The starting design is a 115-residue nanobody that sits against the N-terminus and nearby helices of an AraC-like DNA-binding protein from Bacteroidota.

Target: MHIDDIKAVYAIKSRLQLNLNEPPNIALLAKEAHMSAPKLRKLFKQTFGKGVFEYYQSTRMQEAAQLLKEKRLTVSEAGYRLGFTNLSHFSRVFEQYMGMKPKKYQSQQ

Starting nanobody: QVQLQESGGGLVQAGGSLRLSCAVSGITVSNNNMYWYRQAPGKQRELVAIILFSGTTAYADSAKGRFTISRDNTKNTVYLQMDNLKPEDTAVYYCNAKTMFDSYWGQGTQVTVSS

Modelled complex:
């Protein structure tokens, strides 16, 4: 296996971190990495231990947690900034990843 | 504290072999992505070989077929077996670990290949 494939996978990780308000387009990301979508999914999981979407979602929740910790945004503003249109959905996903609801998380900071 | 310490470098004739070792403490080599880099005088540091936590290995073109990355999980150590060495392999070799949050480097070991 060429190191260039692993370098491309790291570049895709970095790109996901730059656009947290839209879900990743696997076909577009694979084209940018000069590999097939199945190959990108496989190597991404082999490199980072989680799939592309799972990585994106965990990164969004880490960013949400940071925004709430800084106390510059309300819970609803944080949810909307990360591309959620339904705040109940945001709250469930946040609790799934962070272990508590966003309002409780913010109050403990 | 995370520490990486390379050893096994030295002076060797062209066509010879060396095995580099990277002893790791503070993290587990089997749970992390491990890398060998090298830096020749006047050149940028370049990636040579990778062993992912999954056991998957990858090589630069300059290393493929001559170098083999491996690990010993009981010794928490990563190796680079370098065969058929060439003068252009002369460099300082660095071990690197990437965790979820951080990147750690050893101090490097000098490899010098004489013609």
């Amino acid at each position: 296996m060429h190191i260039d494939d692993i370098k491309a996978v790291y570049a895709i990780k970095s790109r996901l971190q730059l656009n947290l308000n839209e879900p990743p387009n696997i076909a577009l990301l694979a084209k940018e990495a000069h590999m097939s979508a199945p190959k990108l999914r496989k190597l991404f999981k082999q490199t980072f231990g989680k799939g592309v979407f799972e990585y994106y979602q965990s990164t969004r929740m880490q960013e949400a947690a940071q925004l709430l910790k800084e106390k510059r945004l309300t819970v609803s503003e944080a949810g909307y900034r990360l591309g959620f249109t339904n705040l109940s959905h945001f709250s469930r996903v946040f609790e799934q990843y962070m272990g508590m609801k966003p309002k409780k998380y913010q109050s403990q900071q | 504290q995370v520490q990486l310490q390379e050893s096994g470098g030295g002076l060797v004739q062209a066509g010879g072999s060396l095995r580099l070792s990277c002893a790791v403490s503070g993290i587990t080599v089997s749970n992390n992505n491990m890398y060998w880099y090298r830096q020749a005088p006047g050149k940028q540091r370049e990636l040579v070989a990778i062993i992912l936590f999954s056991g998957t290995t990858a090589y630069a073109d300059s290393a493929k077929g001559r170098f083999t990355i491996s690990r010993d999980n009981t010794k928490n150590t990563v190796y680079l077996q370098m065969d058929n060495l060439k003068p252009e392999d002369t460099a300082v070799y660095y071990c690197n670990a990437k965790t979820m949050f951080d990147s750690y480097w050893g101090q490097g070991t000098q490899v010098t290949v004489s013609s």

The binder's CDR2 supplies much of the interface, covering the target's Met1, Ile3 and Ile6 and the stretch from Gln46 to Gly49, with help from the framework. CDR1 and CDR3 meet at the target's Tyr10. Numbering is sequential along each chain and follows no antibody scheme.

Every structure here is predicted, and every verdict on binding is computed from those structures, not measured. Each design is compared with its parent, the best design so far.

## Design 1: positions 56 and 98

Problem: The binder's Thr56 rests against the target's Met1, and its Lys98 against Tyr10. What happens to binding with p.Thr56Ile and p.Lys98Arg?

Solution: It is predicted to go up, and this becomes the parent. Ile56 keeps Met1 and reaches the target's Gln46, which the binder's Leu52 releases. Arg98 stays on Tyr10. Isoleucine's extra nonpolar surface may help, though neither mutation is tested alone.

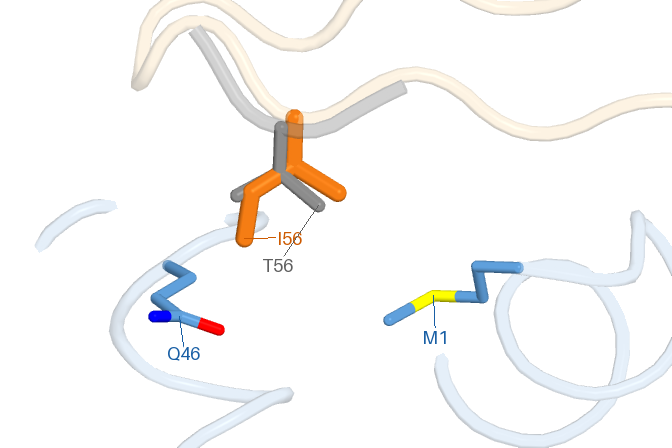
The p.Thr56Ile mutation, with the old side chain in gray, the new one in orange, and target Met1 and Gln46 in blue. Here and below, any dashes link polar atoms that lie close in one sampled model; the text follows the consensus of the predictions, so the two can differ.

## Design 2: positions 50 and 56

Problem: The binder's Ile50 contacts target Ile3 and Ile6, while its Ile56 spans Met1 and Gln46. Is p.Ile50Leu with p.Ile56Arg worth synthesizing for tighter binding?

Solution: No, predicted binding is far worse. Both positions keep their partners, and Arg56 adds a hydrogen bond to Gln46. However, the binder's Ser54 loses its hydrogen bond to the Gln46 backbone, and its Leu52 leaves Ile6. The new shapes may unsettle their neighbors.

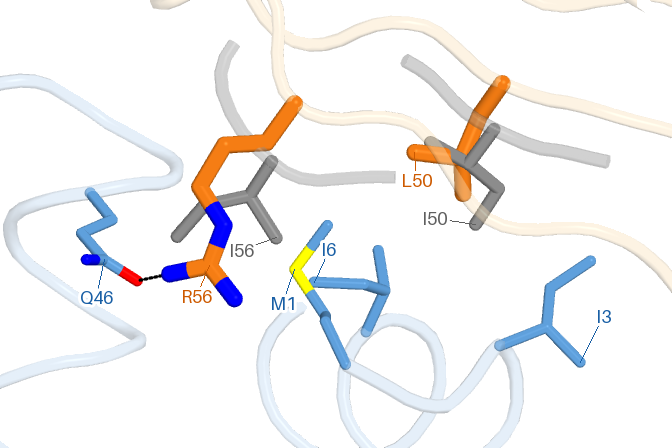
The p.Ile50Leu and p.Ile56Arg mutations beside target Met1, Ile3, Ile6 and Gln46.

## Design 3: positions 56 and 58

Problem: The binder's Ile56 touches target Met1 and Gln46, and its Ala58 touches Met1 and Ile3. How is binding affected by p.Ile56Thr and p.Ala58Val?

Solution: Negatively, by a large predicted margin. Val58 adds target His2 and Ile6, but Thr56 loses Gln46, and binder residues 52 to 54 each lose a contact. Branched valine may wedge the loop away.

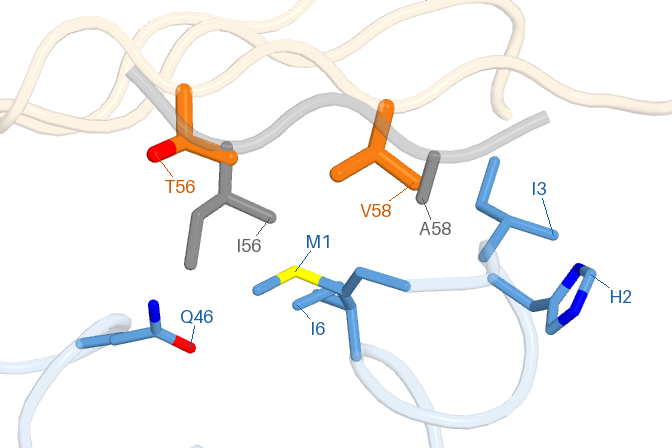
The p.Ile56Thr and p.Ala58Val mutations beside target Met1, His2, Ile3, Ile6 and Gln46.

## Design 4: positions 33 and 50

Problem: In CDR1, Asn33 hydrogen-bonds to the target's Tyr10 and Thr47 backbone. The binder's Ile50 lies against target Ile3 and Ile6. Is p.Asn33Leu with p.Ile50Leu predicted to improve on the parent?

Solution: No, it is a large step backward, with no reliable docked position. Leucine resembles asparagine in size but cannot make its side-chain hydrogen bonds, a plausible part of the loss.

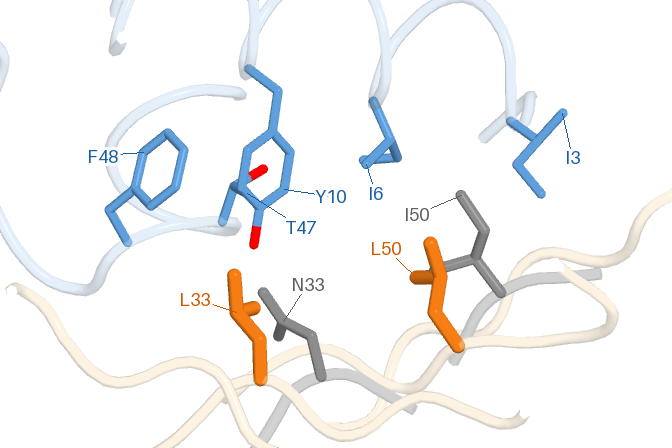
The p.Asn33Leu and p.Ile50Leu mutations beside target Ile3, Ile6, Tyr10 and Thr47.

## Design 5: positions 57 and 58

Problem: The binder's Thr57 only grazes target Met1, while its Ala58 sits against Met1 and Ile3. If we introduce p.Thr57Gly and p.Ala58Tyr, should we expect improvement?

Solution: No, expect a steep decline. The nanobody cannot be placed with confidence. Tyrosine is probably too big for alanine's space, and glycine may loosen the strand.

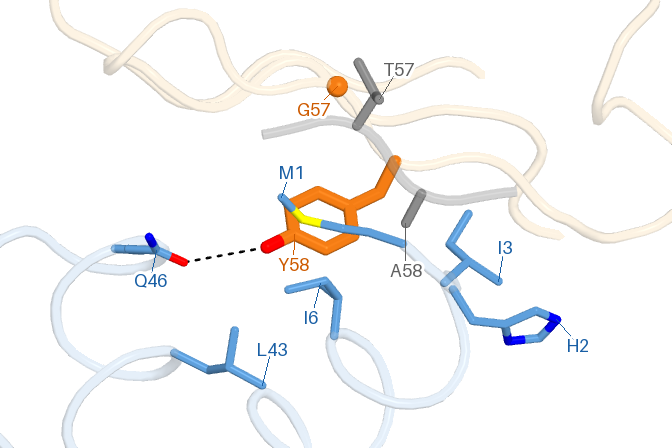
The p.Thr57Gly and p.Ala58Tyr mutations beside target Met1, Ile3, Ile6 and Leu43.

## Design 6: positions 53 and 59

Problem: The binder's Phe53 covers target Gln46 through Gly49, and its Tyr59 pairs backbone to backbone with Met1 and Ile3. What happens to binding with p.Phe53His and p.Tyr59Trp?

Solution: It is predicted to go down. His53 hydrogen-bonds to the Gln46 and Gly49 backbones but packs only against Gln46. Trp59 keeps the pairing and leans on Met1. The new polar bonds may not repay the loss of broad ring contact.

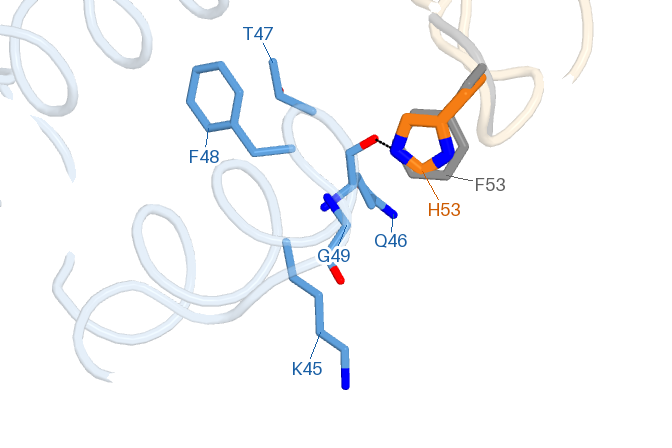
The p.Phe53His mutation beside target Lys45 through Gly49.

## Design 7: positions 33 and 59

Problem: The binder's Asn33 bridges target Tyr10 and Thr47, and its Tyr59 backbone holds Met1 and Ile3. Is p.Asn33Gln with p.Tyr59His worth making?

Solution: No, it is expected to bind far worse, and its placement is uncertain. Glutamine keeps the amide but adds a carbon, which may push the hydrogen-bonding atoms out of position. His59 could also contribute.

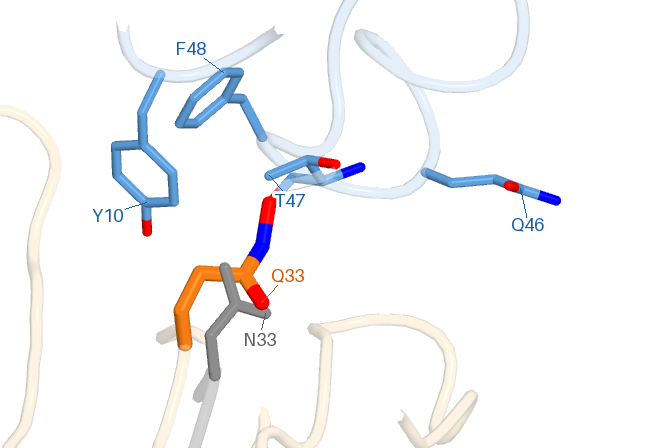
The p.Asn33Gln mutation beside target Tyr10, Gln46, Thr47 and Phe48.

## Design 8: positions 33 and 52

Problem: The binder's Asn33 bonds to target Tyr10 and Thr47, while its Leu52 nestles against Ile6 and Thr47. How do p.Asn33Ile and p.Leu52His affect binding?

Solution: Very negatively in the prediction, which yields no trustworthy complex. The chemistry looks mismatched at both sites, with a nonpolar group facing hydrogen-bond partners and a polar ring facing Ile6.

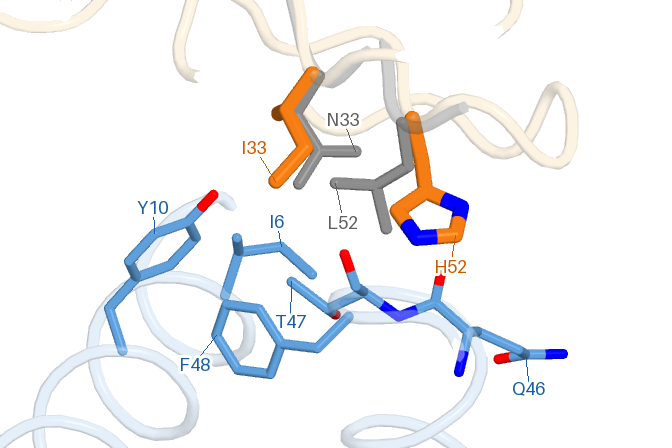
The p.Asn33Ile and p.Leu52His mutations, overlaid on the parent's pose, beside target Ile6, Tyr10 and Thr47.

## Design 9: positions 33 and 35

Problem: The binder's Tyr35 both touches and hydrogen-bonds to target Tyr10, which Asn33 links to target Thr47. Is p.Asn33Ile with p.Tyr35Thr a predicted improvement?

Solution: No, it is a long step backward, without a dependable binding position. Removing both the amide and the ring probably leaves Tyr10 poorly held.

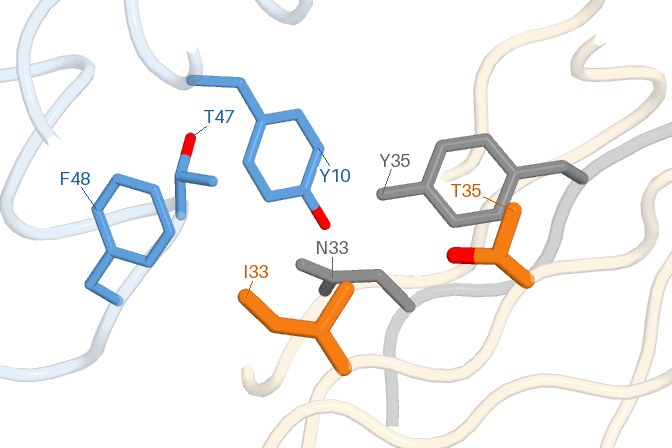
The p.Asn33Ile and p.Tyr35Thr mutations beside target Tyr10, Thr47 and Phe48.

## Design 10: positions 57 and 98

Problem: The binder's Thr57 skims target Met1, and its Arg98 lies on Tyr10. If we introduce p.Thr57Asp and p.Arg98Lys, should the binder improve?

Solution: No, expect no meaningful change, so the parent stays. Asp57 remains peripheral, and Lys98 still meets Tyr10. Either long, basic side chain seems to serve, hinting that Ile56 matters more in design 1.

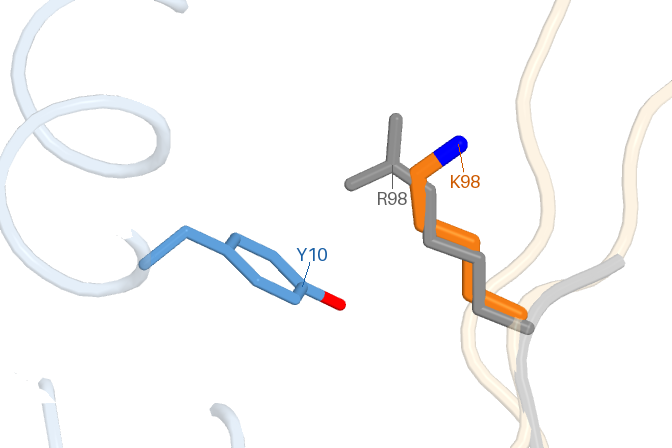
The p.Arg98Lys mutation beside target Tyr10.

## Design 11: positions 52 and 58

Problem: The binder's Leu52 contacts target Ile6 and Thr47, and its Ala58 contacts Met1 and Ile3. What happens to binding with p.Leu52His and p.Ala58Gln?

Solution: Predicted binding drops sharply, and the docking is unreliable. Both mutations bring polar groups to a largely hydrophobic patch, and glutamine may also crowd it.

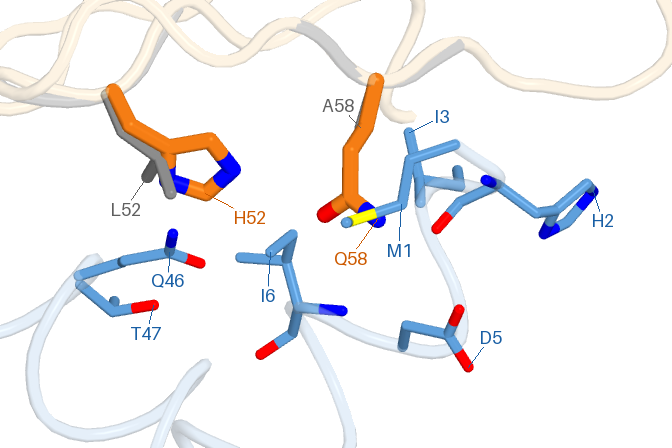
The p.Leu52His and p.Ala58Gln mutations, overlaid on the parent's pose, beside target Met1, Ile3, Ile6 and Thr47.

## Design 12: positions 33 and 56

Problem: The binder's Asn33 links target Tyr10 and Thr47, while its Ile56 meets Met1 and Gln46. Is p.Asn33Thr with p.Ile56Val worth synthesizing?

Solution: No, computed binding is far worse, with no clear arrangement of the complex. Threonine is polar but may be too short to bridge both partners, and valine offers less packing surface.

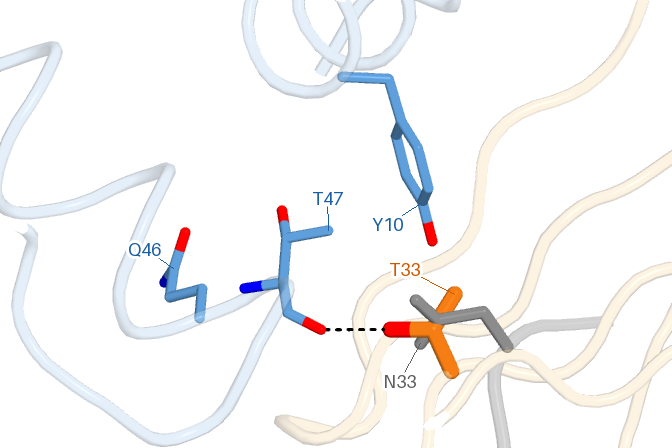
The p.Asn33Thr mutation beside target Tyr10, Gln46 and Thr47.

## Design 13: positions 53 and 59

Problem: The binder's Phe53 lies across target Gln46 through Gly49, and its Tyr59 backbone bonds to Met1 and Ile3. How is binding affected by p.Phe53Leu and p.Tyr59Leu?

Solution: Negatively, by prediction. Leu53 retains only Thr47 and Phe48. Leu59 loses the backbone pairing, while the binder's Ala58 leaves Met1 and its Ala60 leaves Ile3. A ring may provide coverage at 53 and steady the strand at 59.

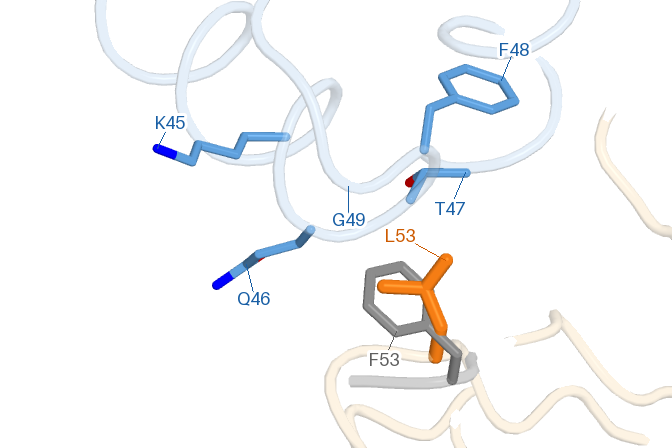
The p.Phe53Leu mutation beside target Lys45 through Gly49.

## Design 14: positions 33 and 57

Problem: The binder's Asn33 hydrogen-bonds to target Tyr10 and Thr47, and its Thr57 brushes Met1. Is p.Asn33Tyr with p.Thr57Ile predicted to beat the parent?

Solution: No, it falls far behind and has no convincing pose. Because position 57 is peripheral, the likelier cause is a bulky ring replacing the compact amide.

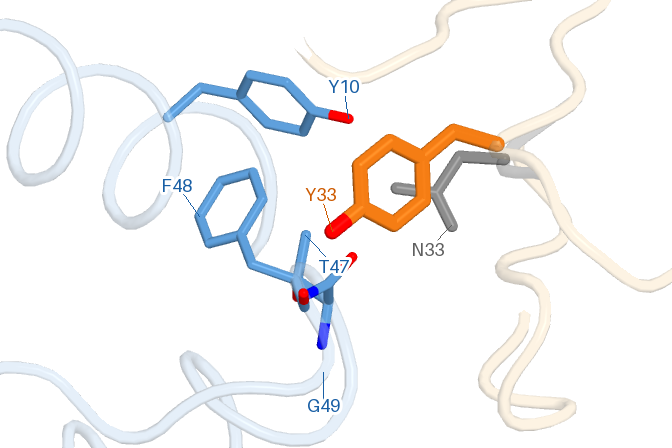
The p.Asn33Tyr mutation, overlaid on the parent's pose, beside target Tyr10 and Thr47 through Gly49.

## Design 15: positions 35 and 57

Problem: The binder's Tyr35 presses against target Tyr10 and hydrogen-bonds to it, while its Thr57 hardly reaches Met1. Should we expect improvement from p.Tyr35Phe and p.Thr57Met?

Solution: Yes, improvement is expected, and both mutations carry forward. Phe35 keeps the packing without the hydrogen bond, and Met57 stays marginal. In CDR3, Met100 gains a backbone hydrogen bond to target Lys13 and contact with Tyr55. The ring at 35 seems to matter more than its hydroxyl, though either mutation could underlie the gain.

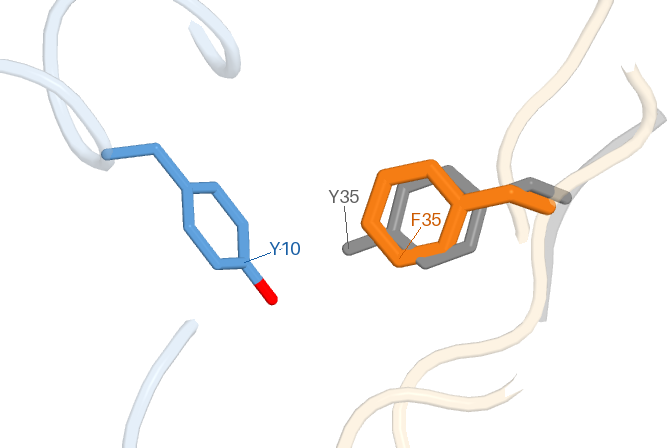
The p.Tyr35Phe mutation beside target Tyr10.

## Design 16: positions 52 and 54

Problem: The binder's Leu52 touches target Ile6 and Thr47, while its Ser54 rests on Gln46 and bonds to that residue's backbone. What happens with p.Leu52Pro and p.Ser54Asp?

Solution: Modelled binding falls steeply, leaving the placement in doubt. Proline may distort the loop, and charged aspartate cannot donate a hydrogen bond as serine's hydroxyl can.

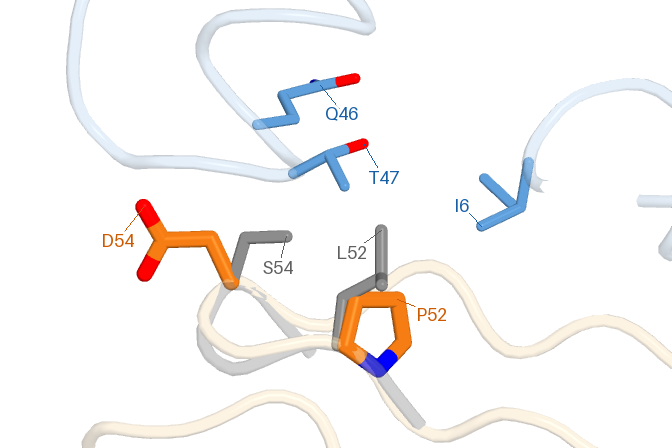
The p.Leu52Pro and p.Ser54Asp mutations, overlaid on the parent's pose, beside target Ile6, Gln46 and Thr47.

## Design 17: positions 35 and 52

Problem: The binder's Phe35 meets target Tyr10, and its Leu52 meets Ile6 and Thr47. Is p.Phe35Met with p.Leu52Phe worth making for tighter binding?

Solution: No, it is predicted to bind far worse, and no credible complex emerges. Both replacements are hydrophobic, so shape is the likely problem: methionine lacks a flat ring, and phenylalanine may overfill leucine's space.

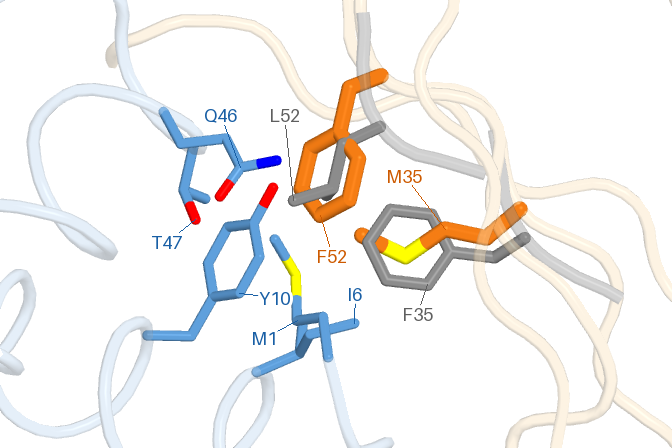
The p.Phe35Met and p.Leu52Phe mutations beside target Ile6, Tyr10 and Thr47.

## Design 18: positions 59 and 101

Problem: The binder's Tyr59 pairs with the target backbone at Met1 and Ile3, and its Phe101 touches Gln62. How is binding affected by p.Tyr59Phe and p.Phe101Arg?

Solution: Positively in the prediction, so both are kept. Phe59 preserves the pairing, while Arg101 only brushes Gln62. These contacts do not explain the gain.

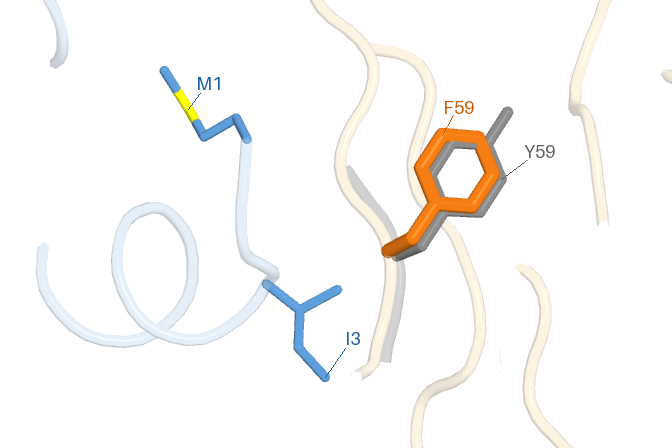
The p.Tyr59Phe mutation beside target Met1 and Ile3.

## What this target wants

Design 18 is the best overall, with predicted binding far better than the start. It carries p.Tyr35Phe, p.Thr56Ile, p.Thr57Met, p.Tyr59Phe, p.Lys98Arg and p.Phe101Arg.

Final nanobody: QVQLQESGGGLVQAGGSLRLSCAVSGITVSNNNMFWYRQAPGKQRELVAIILFSGIMAFADSAKGRFTISRDNTKNTVYLQMDNLKPEDTAVYYCNARTMRDSYWGQGTQVTVSS

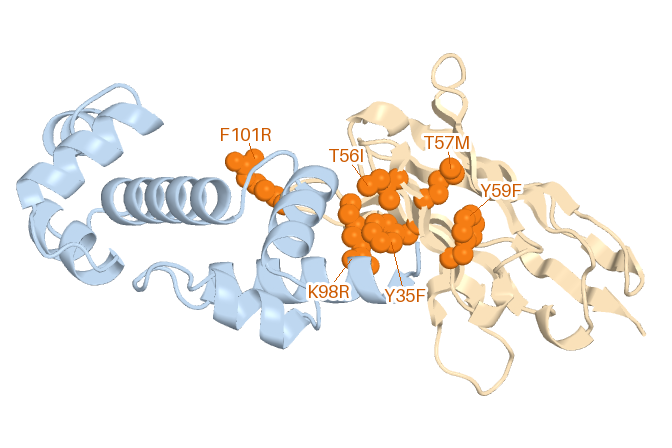
The final complex, with the target in pale blue, the binder in pale orange, and side chains that differ from the start as orange spheres.

Because the mutations come in pairs, preferences at single positions are inferences. Around the target's Tyr10, the predictions favor a binder with asparagine at 33, bridging to the Thr47 backbone, an aromatic ring at 35, and arginine or lysine at 98.

Against the target's Met1, Ile3 and Ile6, they favor closely fitted nonpolar residues: the binder's Ile50, Leu52, Ile56 and small Ala58, with phenylalanine or tyrosine at 59 on the paired strand. Along the target's Gln46 to Gly49, they favor the binder's broad Phe53 ring and hydrogen-bonding Ser54. Binder position 57 appears more forgiving.

The predictions argue against replacing the binder's Asn33 or Leu52, enlarging its Ala58, or removing its rings at 35, 53 and 59. They also discourage adding a hydrogen bond at the expense of existing packing.